# Fitting an antibody to acidic and hydrophobic patches on a CheW-like domain

A charged carboxylate and a greasy side chain ask for opposite things. The carboxylate needs a polar partner to make up for the water it loses on burial, while the hydrocarbon needs a snug nonpolar cover. This site, on a CheW-like domain-containing protein from Methylococcales, puts the two side by side, and an antibody Fv has to accommodate both.

All structures and outcomes here come from computer prediction, and none has been checked by experiment.

Target sequence: MHANPVDNMELPDSFAVLIFAGLQLLIPQNDIFSLEPTIDMTPAALSIGGVGQLQQSNQAYALYALSAELTLLNSCPESYRIAVLMKNVNPVYGVLCEQIDTIKRDQLSIHPVPAAMRRENSPLLALALVGEEVRYISSANALSRLLSH

Starting antibody: VH: EVQLQESGPSLVKPSQTLSLTCSVTGDSITSDRWSWIRKFPGNKLEYMGYILPNGRTYYHPSLKSRISITRDTSKNQHYLQLSSVTTEDTATYYCANYALDYWGEGTLVTVSA VL: DIVLTQSPATLSVTPGDSVSLSCRASQSVYNVLHWYQQKSHESPRLLIKYASELASGIPSRFSGSGSGTDFTLSINSVETEDFGMYFCQQRADRPPTFGGGTKLEIK

A model of the two together, with the target as the first chain:
Amino acid sequence: MHANPVDNMELPDSFAVLIFAGLQLLIPQNDIFSLEPTIDMTPAALSIGGVGQLQQSNQAYALYALSAELTLLNSCPESYRIAVLMKNVNPVYGVLCEQIDTIKRDQLSIHPVPAAMRRENSPLLALALVGEEVRYISSANALSRLLSH
Amino acid sequence: EVQLQESGPSLVKPSQTLSLTCSVTGDSITSDRWSWIRKFPGNKLEYMGYILPNGRTYYHPSLKSRISITRDTSKNQHYLQLSSVTTEDTATYYCANYALDYWGEGTLVTVSA
Amino acid sequence: DIVLTQSPATLSVTPGDSVSLSCRASQSVYNVLHWYQQKSHESPRLLIKYASELASGIPSRFSGSGSGTDFTLSINSVETEDFGMYFCQQRADRPPTFGGGTKLEIK
């Protein structure tokens, strides 16, 4: 009942929690293809638009680093030691983060994005409460909207 | 289709350097990370390390002082060197890509006095 | 290092039986857990990737489940070609590690 404002969204039973710059960003666990060490990134990714790239399974994954405000960074912070490679998205890409965790849907109180926060091409699909802490819900497809401009 | 083949001597004396070659066909070695794995008597598998497209390497910490993985991109080959071997290094050695979905046939290397 | 503990060490079955093989990780590996088969005198063969995704060309009698620390490989109706060694492997953290293996043998 507490998740009623988003009841016509089909949300997964489990989320990966991407942790970076004090932000906790929830992504459907099924959107994640693989976890790779950031140190394997090739930093000269100027040709593909990220802060680096990683070759896996005959695909080049552009890797992006995000701020706590979900803006693109020009370089990879040293604390971002995990590259999260996404699937079910075209083109493929990855997001760099400090830590990753898992949380189940039934541990969350899910709410719609407030009207004041809604923007064209916003990566936010919903907000989640865990206790008193607000966290963001997105997806591989929703996050890709940050990369298209 | 990616294919890998190990080659090198099957017998090495203690204290010498074990040297193996992995020949890769069907893909460029600069398009992936490439690994060495060994299987000891008793079916224990150990991931030894890998080489990245840019030539940087990762080595298992227990081997770091003795292992070298290198490559020759013009021959599409990568190499394993393991120095100061003992009888405990007797194993079947495999090359593979990083994701371990393509494996070589493996080569048994015996370290014996 | 992340330790992967496989059980049982040996599993003796008759063709047609259904079996489950366990792999337990010493810390979370998320879904970055893979299963390999190795028959006598052959190289390892990828069966399951990312805990539950069937590899190309692998029969549907194989399946995988689990996440975090507890993982299961299931074989529905074992065939004579299925006997051999089974290994789990993680690449969530370096160094990548393998389990000790389960030997599937004919009863």

Residues are numbered sequentially along each chain, without a standard antibody scheme. At the start, the heavy chain faces target E36 and D40, while the light chain covers target F33, L35, P37 and I100. Each trial modifies the incumbent, the best design so far, and is compared with it.

## The acidic pair and the neighbouring strand

Q: What does heavy R33L do in CDR-H1?

A: It is predicted to be severely deleterious. The arginine forms salt bridges with target E36 and D40 and a hydrogen bond to target Q56. Leucine can supply none of these, which probably explains why the variant has no reliable docked position.

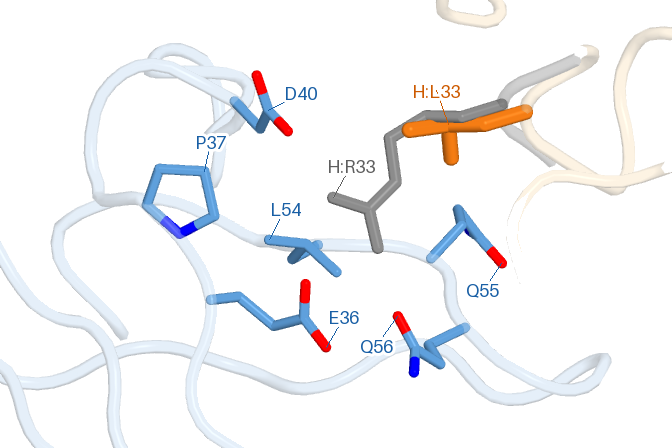
Heavy R33L is overlaid on the earlier pose near target E36, D40 and Q56, with the old side chain gray, the new one orange and target residues blue, as in all close-ups. Only one of the repeated predictions is pictured each time, with dashes for its possible hydrogen bonds; the text follows the consensus of the predictions, so the two can differ.

Q: How does light Y50L fare in CDR-L2?

A: The modelled interface improves, and this becomes the incumbent. Tyrosine rests against target F33 and S34, whereas leucine keeps F33 and reaches target K87. Heavy Y98 and light Y30 also gain contacts, suggesting that the smaller side chain lets the surfaces settle together.

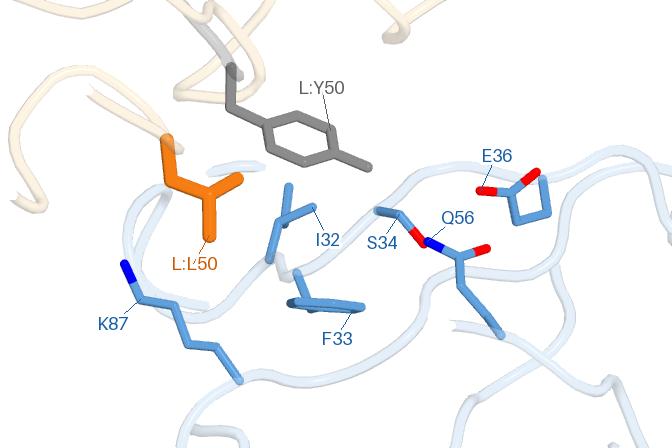
Light Y50L is shown with target F33, S34 and K87.

## The loops around the site

Q: What follows from heavy R56V, heavy Y98R and light Y30L together?

A: The variant is far inferior by the score, and its placement is uncertain. In the incumbent, heavy R56 pairs with target D40, heavy Y98 hydrogen-bonds to target E36, and light Y30 spreads over a patch including target L35 and I100. With all three changed, no single replacement can be blamed.

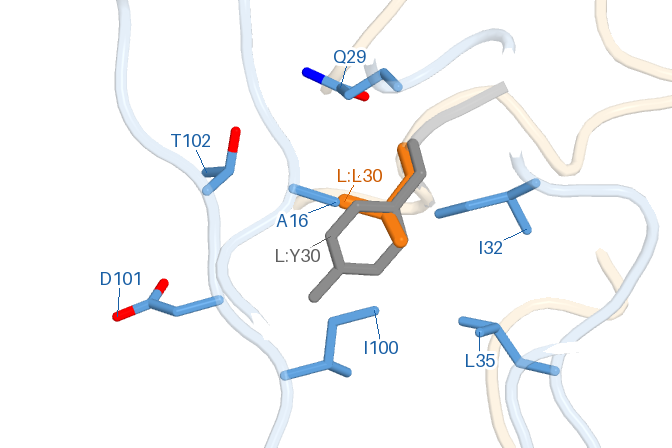
Light Y30L is overlaid on the earlier pose beside target Q29, L35 and I100.

Q: What about light R94K in CDR-L3?

A: It is predicted to bind worse. Lysine retains the positive charge and the contact with target P37, but light Y30 loses target I32 and light L50 loses target K87. The local contacts do not explain these distant losses.

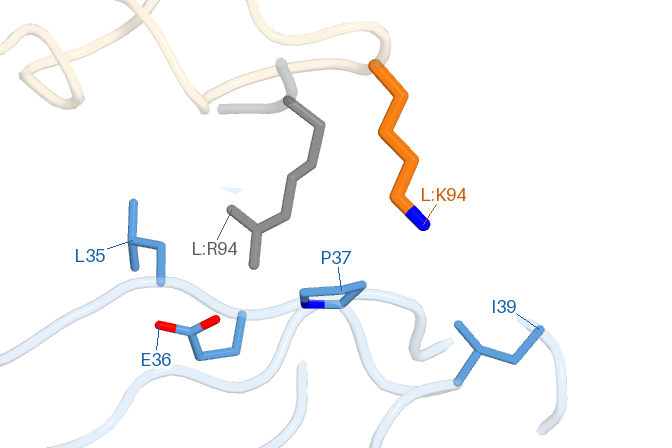
Light R94K appears beside target P37 and I39.

Q: How do heavy R33K, heavy Y50W and light R91K work in combination?

A: The modelled interface deteriorates. Heavy K33 keeps the salt bridge to target E36 but gives up target D40 and Q56, and heavy W50 loses tyrosine's hydrogen bond to D40. Light 91 only grazes target L35 either way. Although light R94 now pairs with D40, arginine's forked tip and tyrosine's hydroxyl may suit the acidic pair better.

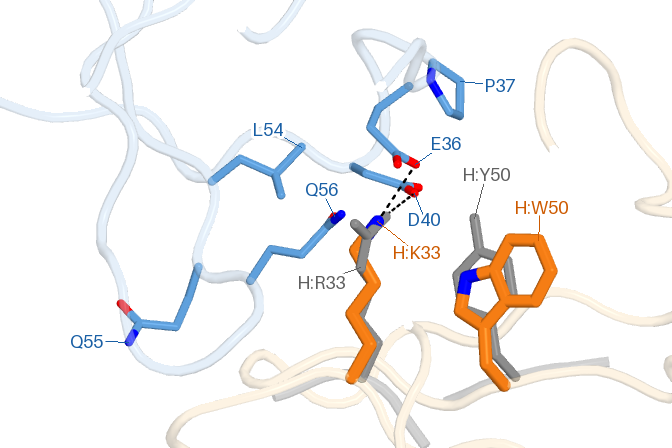
Heavy R33K and heavy Y50W are shown with target E36, D40 and Q56.

Q: What happens with light Y30L, V32F and L50Y?

A: The combination is predicted to be strongly deleterious. The antibody docks differently: light 30 leaves the target I100 patch for R81, light F32 lies against target E36, P37 and I82, and light Y50 moves from target F33 and K87 to L35. Added aromatic bulk may displace the chain, though the effects cannot be separated.

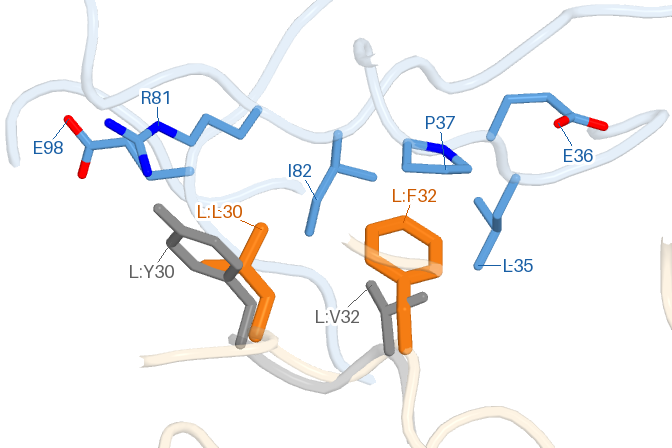
Light Y30L and V32F are shown near target E36, P37, R81 and I82, with the old binder overlaid on the new pose.

Q: What comes of heavy R56G, heavy Y98I and light V32L?

A: This design is superior by the score, and all three replacements carry forward. Light L32 nestles against target I32 and L35, where valine only brushed I32. Heavy G56 gives up target I39 and D40. Heavy I98 keeps target Q56 but releases E36, which gains a salt bridge from light R91. Fuller hydrophobic contact and the new charge pair plausibly outweigh the losses, but the credit belongs to the set.

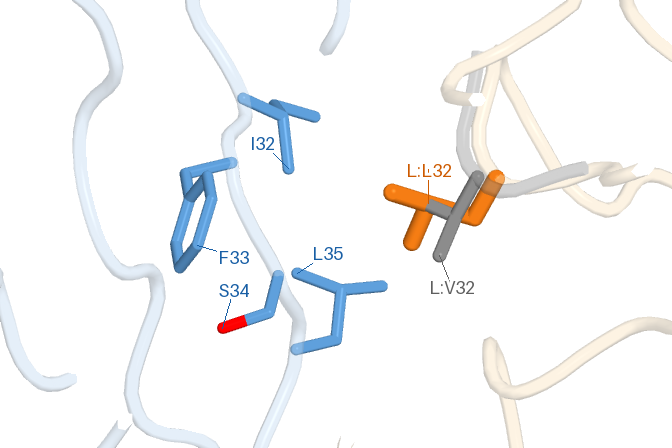
Light V32L is shown against target I32, S34 and L35.

Q: How does the design respond to heavy I98V, light S28G and light E53A?

A: Predicted binding gets worse. Heavy V98 no longer holds against target Q56, light G28 drops a faint contact with target T102, and light A53 forfeits the salt bridge to target K87. New hydrogen bonds elsewhere apparently fail to compensate for the shortened side chains.

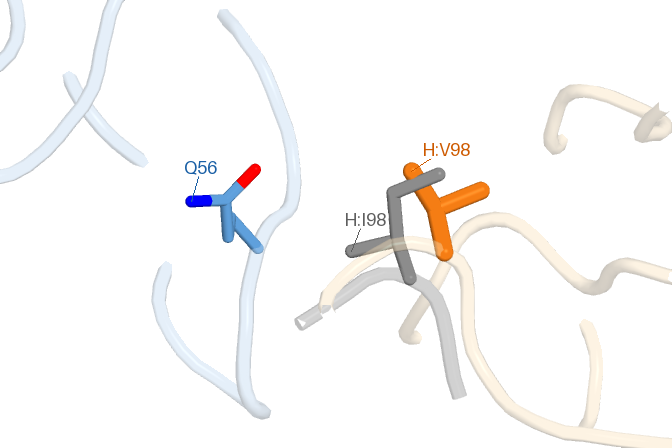
Heavy I98V is shown next to target Q56.

## CDR-L1 and CDR-H1 on the target surface

Q: What is the effect of light Y30S alone?

A: The modelled interface deteriorates sharply. Tyrosine covers target Q29, L35, I100, D101 and T102 and hydrogen-bonds to the I100 backbone. Serine merely skims target E98, and light N31 and L32 lose their hold on target I32. A small polar residue seems unable to support the loop here.

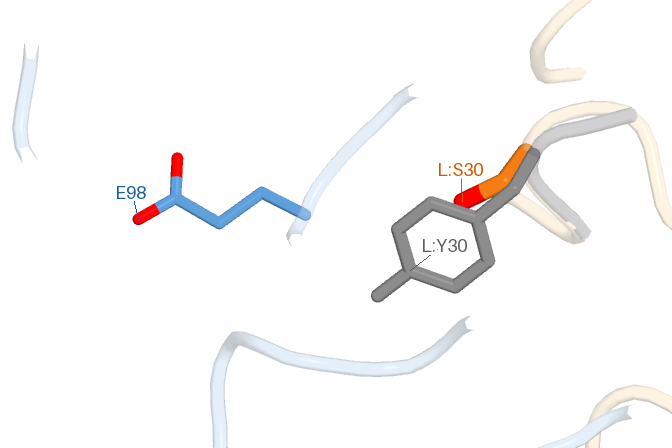
Light Y30S is shown near target E98, with the old binder overlaid on the new pose.

Q: Where do heavy S31I, R33N and L52V lead?

A: They are predicted to bind far worse, in a different pose. Heavy I31 loses serine's hydrogen bond to target N58, and heavy V52 sits on target T42 instead of D40. Heavy N33, short and neutral, abandons the salt bridges to target E36 and D40, a likely contributor given the leucine result.

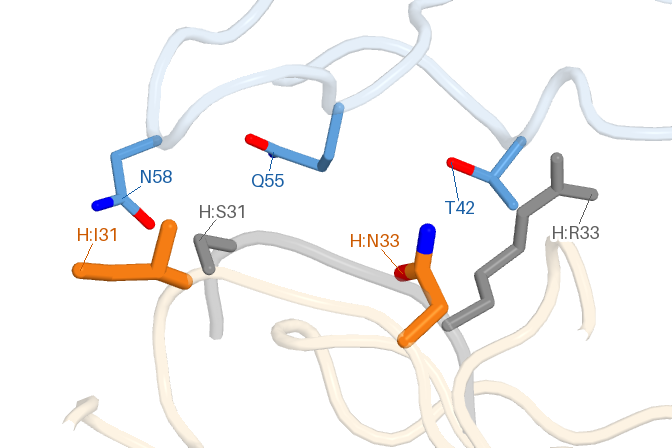
Heavy R33N and S31I are shown with target T42, Q55 and N58, with the old binder overlaid on the new pose.

Q: What do heavy R33S, light N31T and light L32P produce?

A: The result is far inferior by the score, with no trustworthy arrangement of the complex. The replacements remove the arginine serving the acidic pair, an asparagine bonded to the target I32 backbone, and the leucine on target I32 and L35. Proline may also distort the loop.

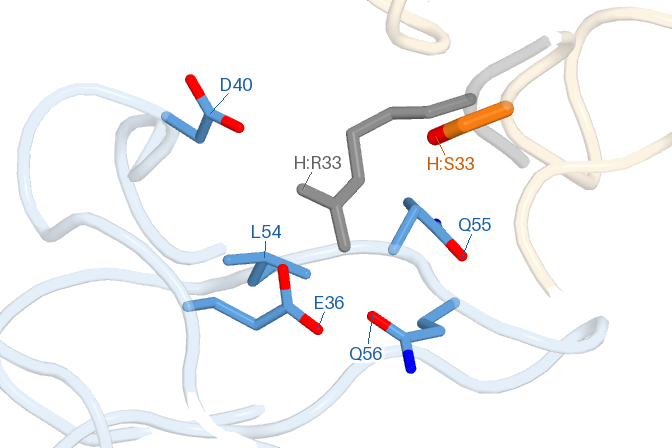
Heavy R33S is overlaid on the earlier pose near target E36, D40 and Q56.

Q: How does light L32F perform by itself?

A: It is predicted to be deleterious. Phenylalanine keeps target L35 but trades I32 for E36, P37 and I82. The pose shifts, pulling heavy I98 off target Q56 and light Y30 off target Q29. The ring touches more residues, yet appears too bulky for the space leucine fills.

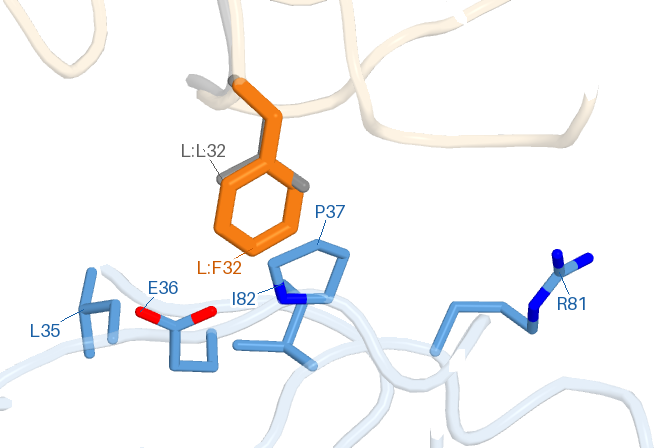
Light L32F is shown with target L35, E36, P37 and I82, with the old binder overlaid on the new pose.

## The second heavy loop and the third light loop

Q: What results from heavy G56R, light Y30I and light D93F?

A: The modelled interface improves, making this the incumbent. The restored heavy R56 hydrogen-bonds to the target I39 backbone. Light I30 retains target Q29, I100 and T102 but loses L35, D101 and the backbone bond. Light F93 covers target L35 and I100, where aspartate had no stable contact. The two light residues seem to share the tyrosine's former job, though no replacement is tested alone.

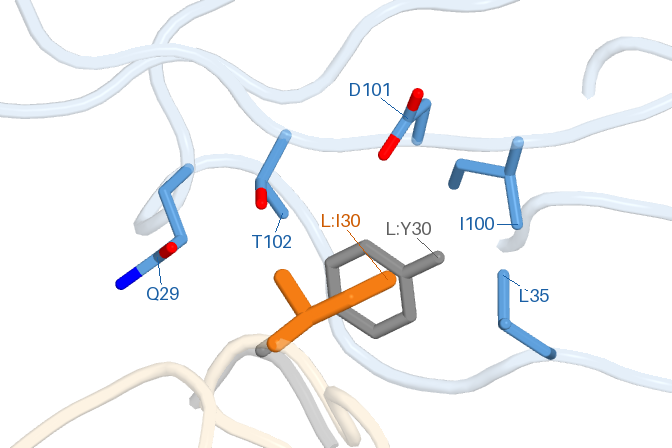
Light Y30I is shown with target Q29, L35, I100 and T102.

Q: What about heavy D32V, R33N and Y50L?

A: The variant is predicted to bind much worse and adopts another pose. Heavy V32 loses weak contacts around target Q56, heavy N33 only grazes target T42, and heavy L50 lacks the hydroxyl that bonded to target D40. Stripping polar partners from the acidic pair is the likely cause.

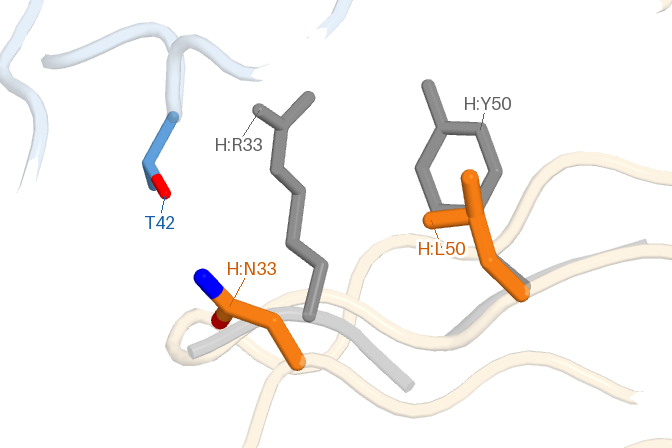
Heavy R33N and Y50L are shown near target T42, with the old binder overlaid on the new pose.

Q: How do heavy R56Q, light A92Y and light R94P turn out?

A: Together they are predicted to be highly deleterious, leaving the docking unresolved. In the incumbent, heavy R56 bonds to the target I39 backbone, light A92 is in marginal contact with target L35, and light R94 rests on target P37. A large ring and a proline could reshape CDR-L3, but this is conjecture.

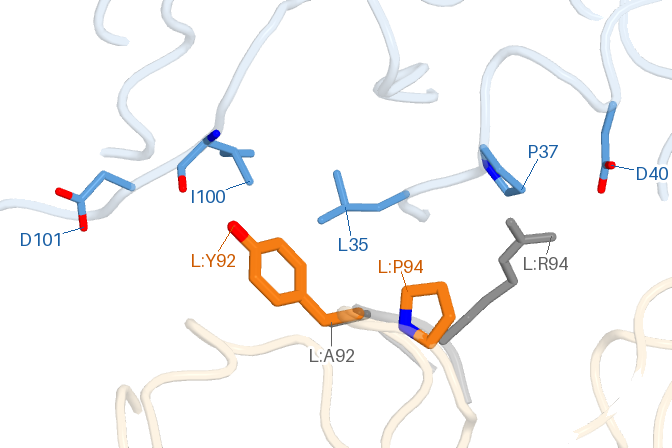
Light A92Y and R94P are overlaid on the earlier pose near target L35, P37 and I100.

## What this target wants

The best design emerges from the heavy G56R, light Y30I and light D93F trial. It is predicted to bind far better than the start, with a confidently modelled interface. Its net changes are heavy Y98I and light Y30I, V32L, Y50L and D93F.

Final antibody: VH: EVQLQESGPSLVKPSQTLSLTCSVTGDSITSDRWSWIRKFPGNKLEYMGYILPNGRTYYHPSLKSRISITRDTSKNQHYLQLSSVTTEDTATYYCANIALDYWGEGTLVTVSA VL: DIVLTQSPATLSVTPGDSVSLSCRASQSVINLLHWYQQKSHESPRLLIKLASELASGIPSRFSGSGSGTDFTLSINSVETEDFGMYFCQQRAFRPPTFGGGTKLEIK

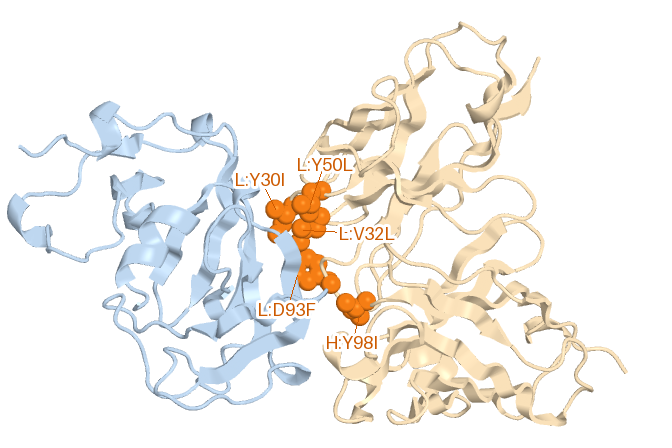
The final complex shows the target in pale blue, the binder in pale orange, and side chains that differ from the start as orange spheres.

At target E36 and D40, the predictions favor positive charge and hydrogen-bond donors: arginine at heavy 33, supported by heavy Y50 and light R91. Every variant lacking heavy R33 fares worse, although only leucine is tested alone. Nearby, heavy R56 meets the target I39 backbone and heavy I98 rests on target Q56.

Across target I32, F33, L35 and I100, they favor well-fitted hydrophobic side chains: leucines at light 32 and 50, and either tyrosine at light 30 or isoleucine accompanied by light F93. At the edges, they favor keeping light R94 on target P37 and, less certainly, light E53 opposite target K87.

The predictions argue against a neutral heavy 33, a small polar light 30, and aromatic rings at light 32 or 50.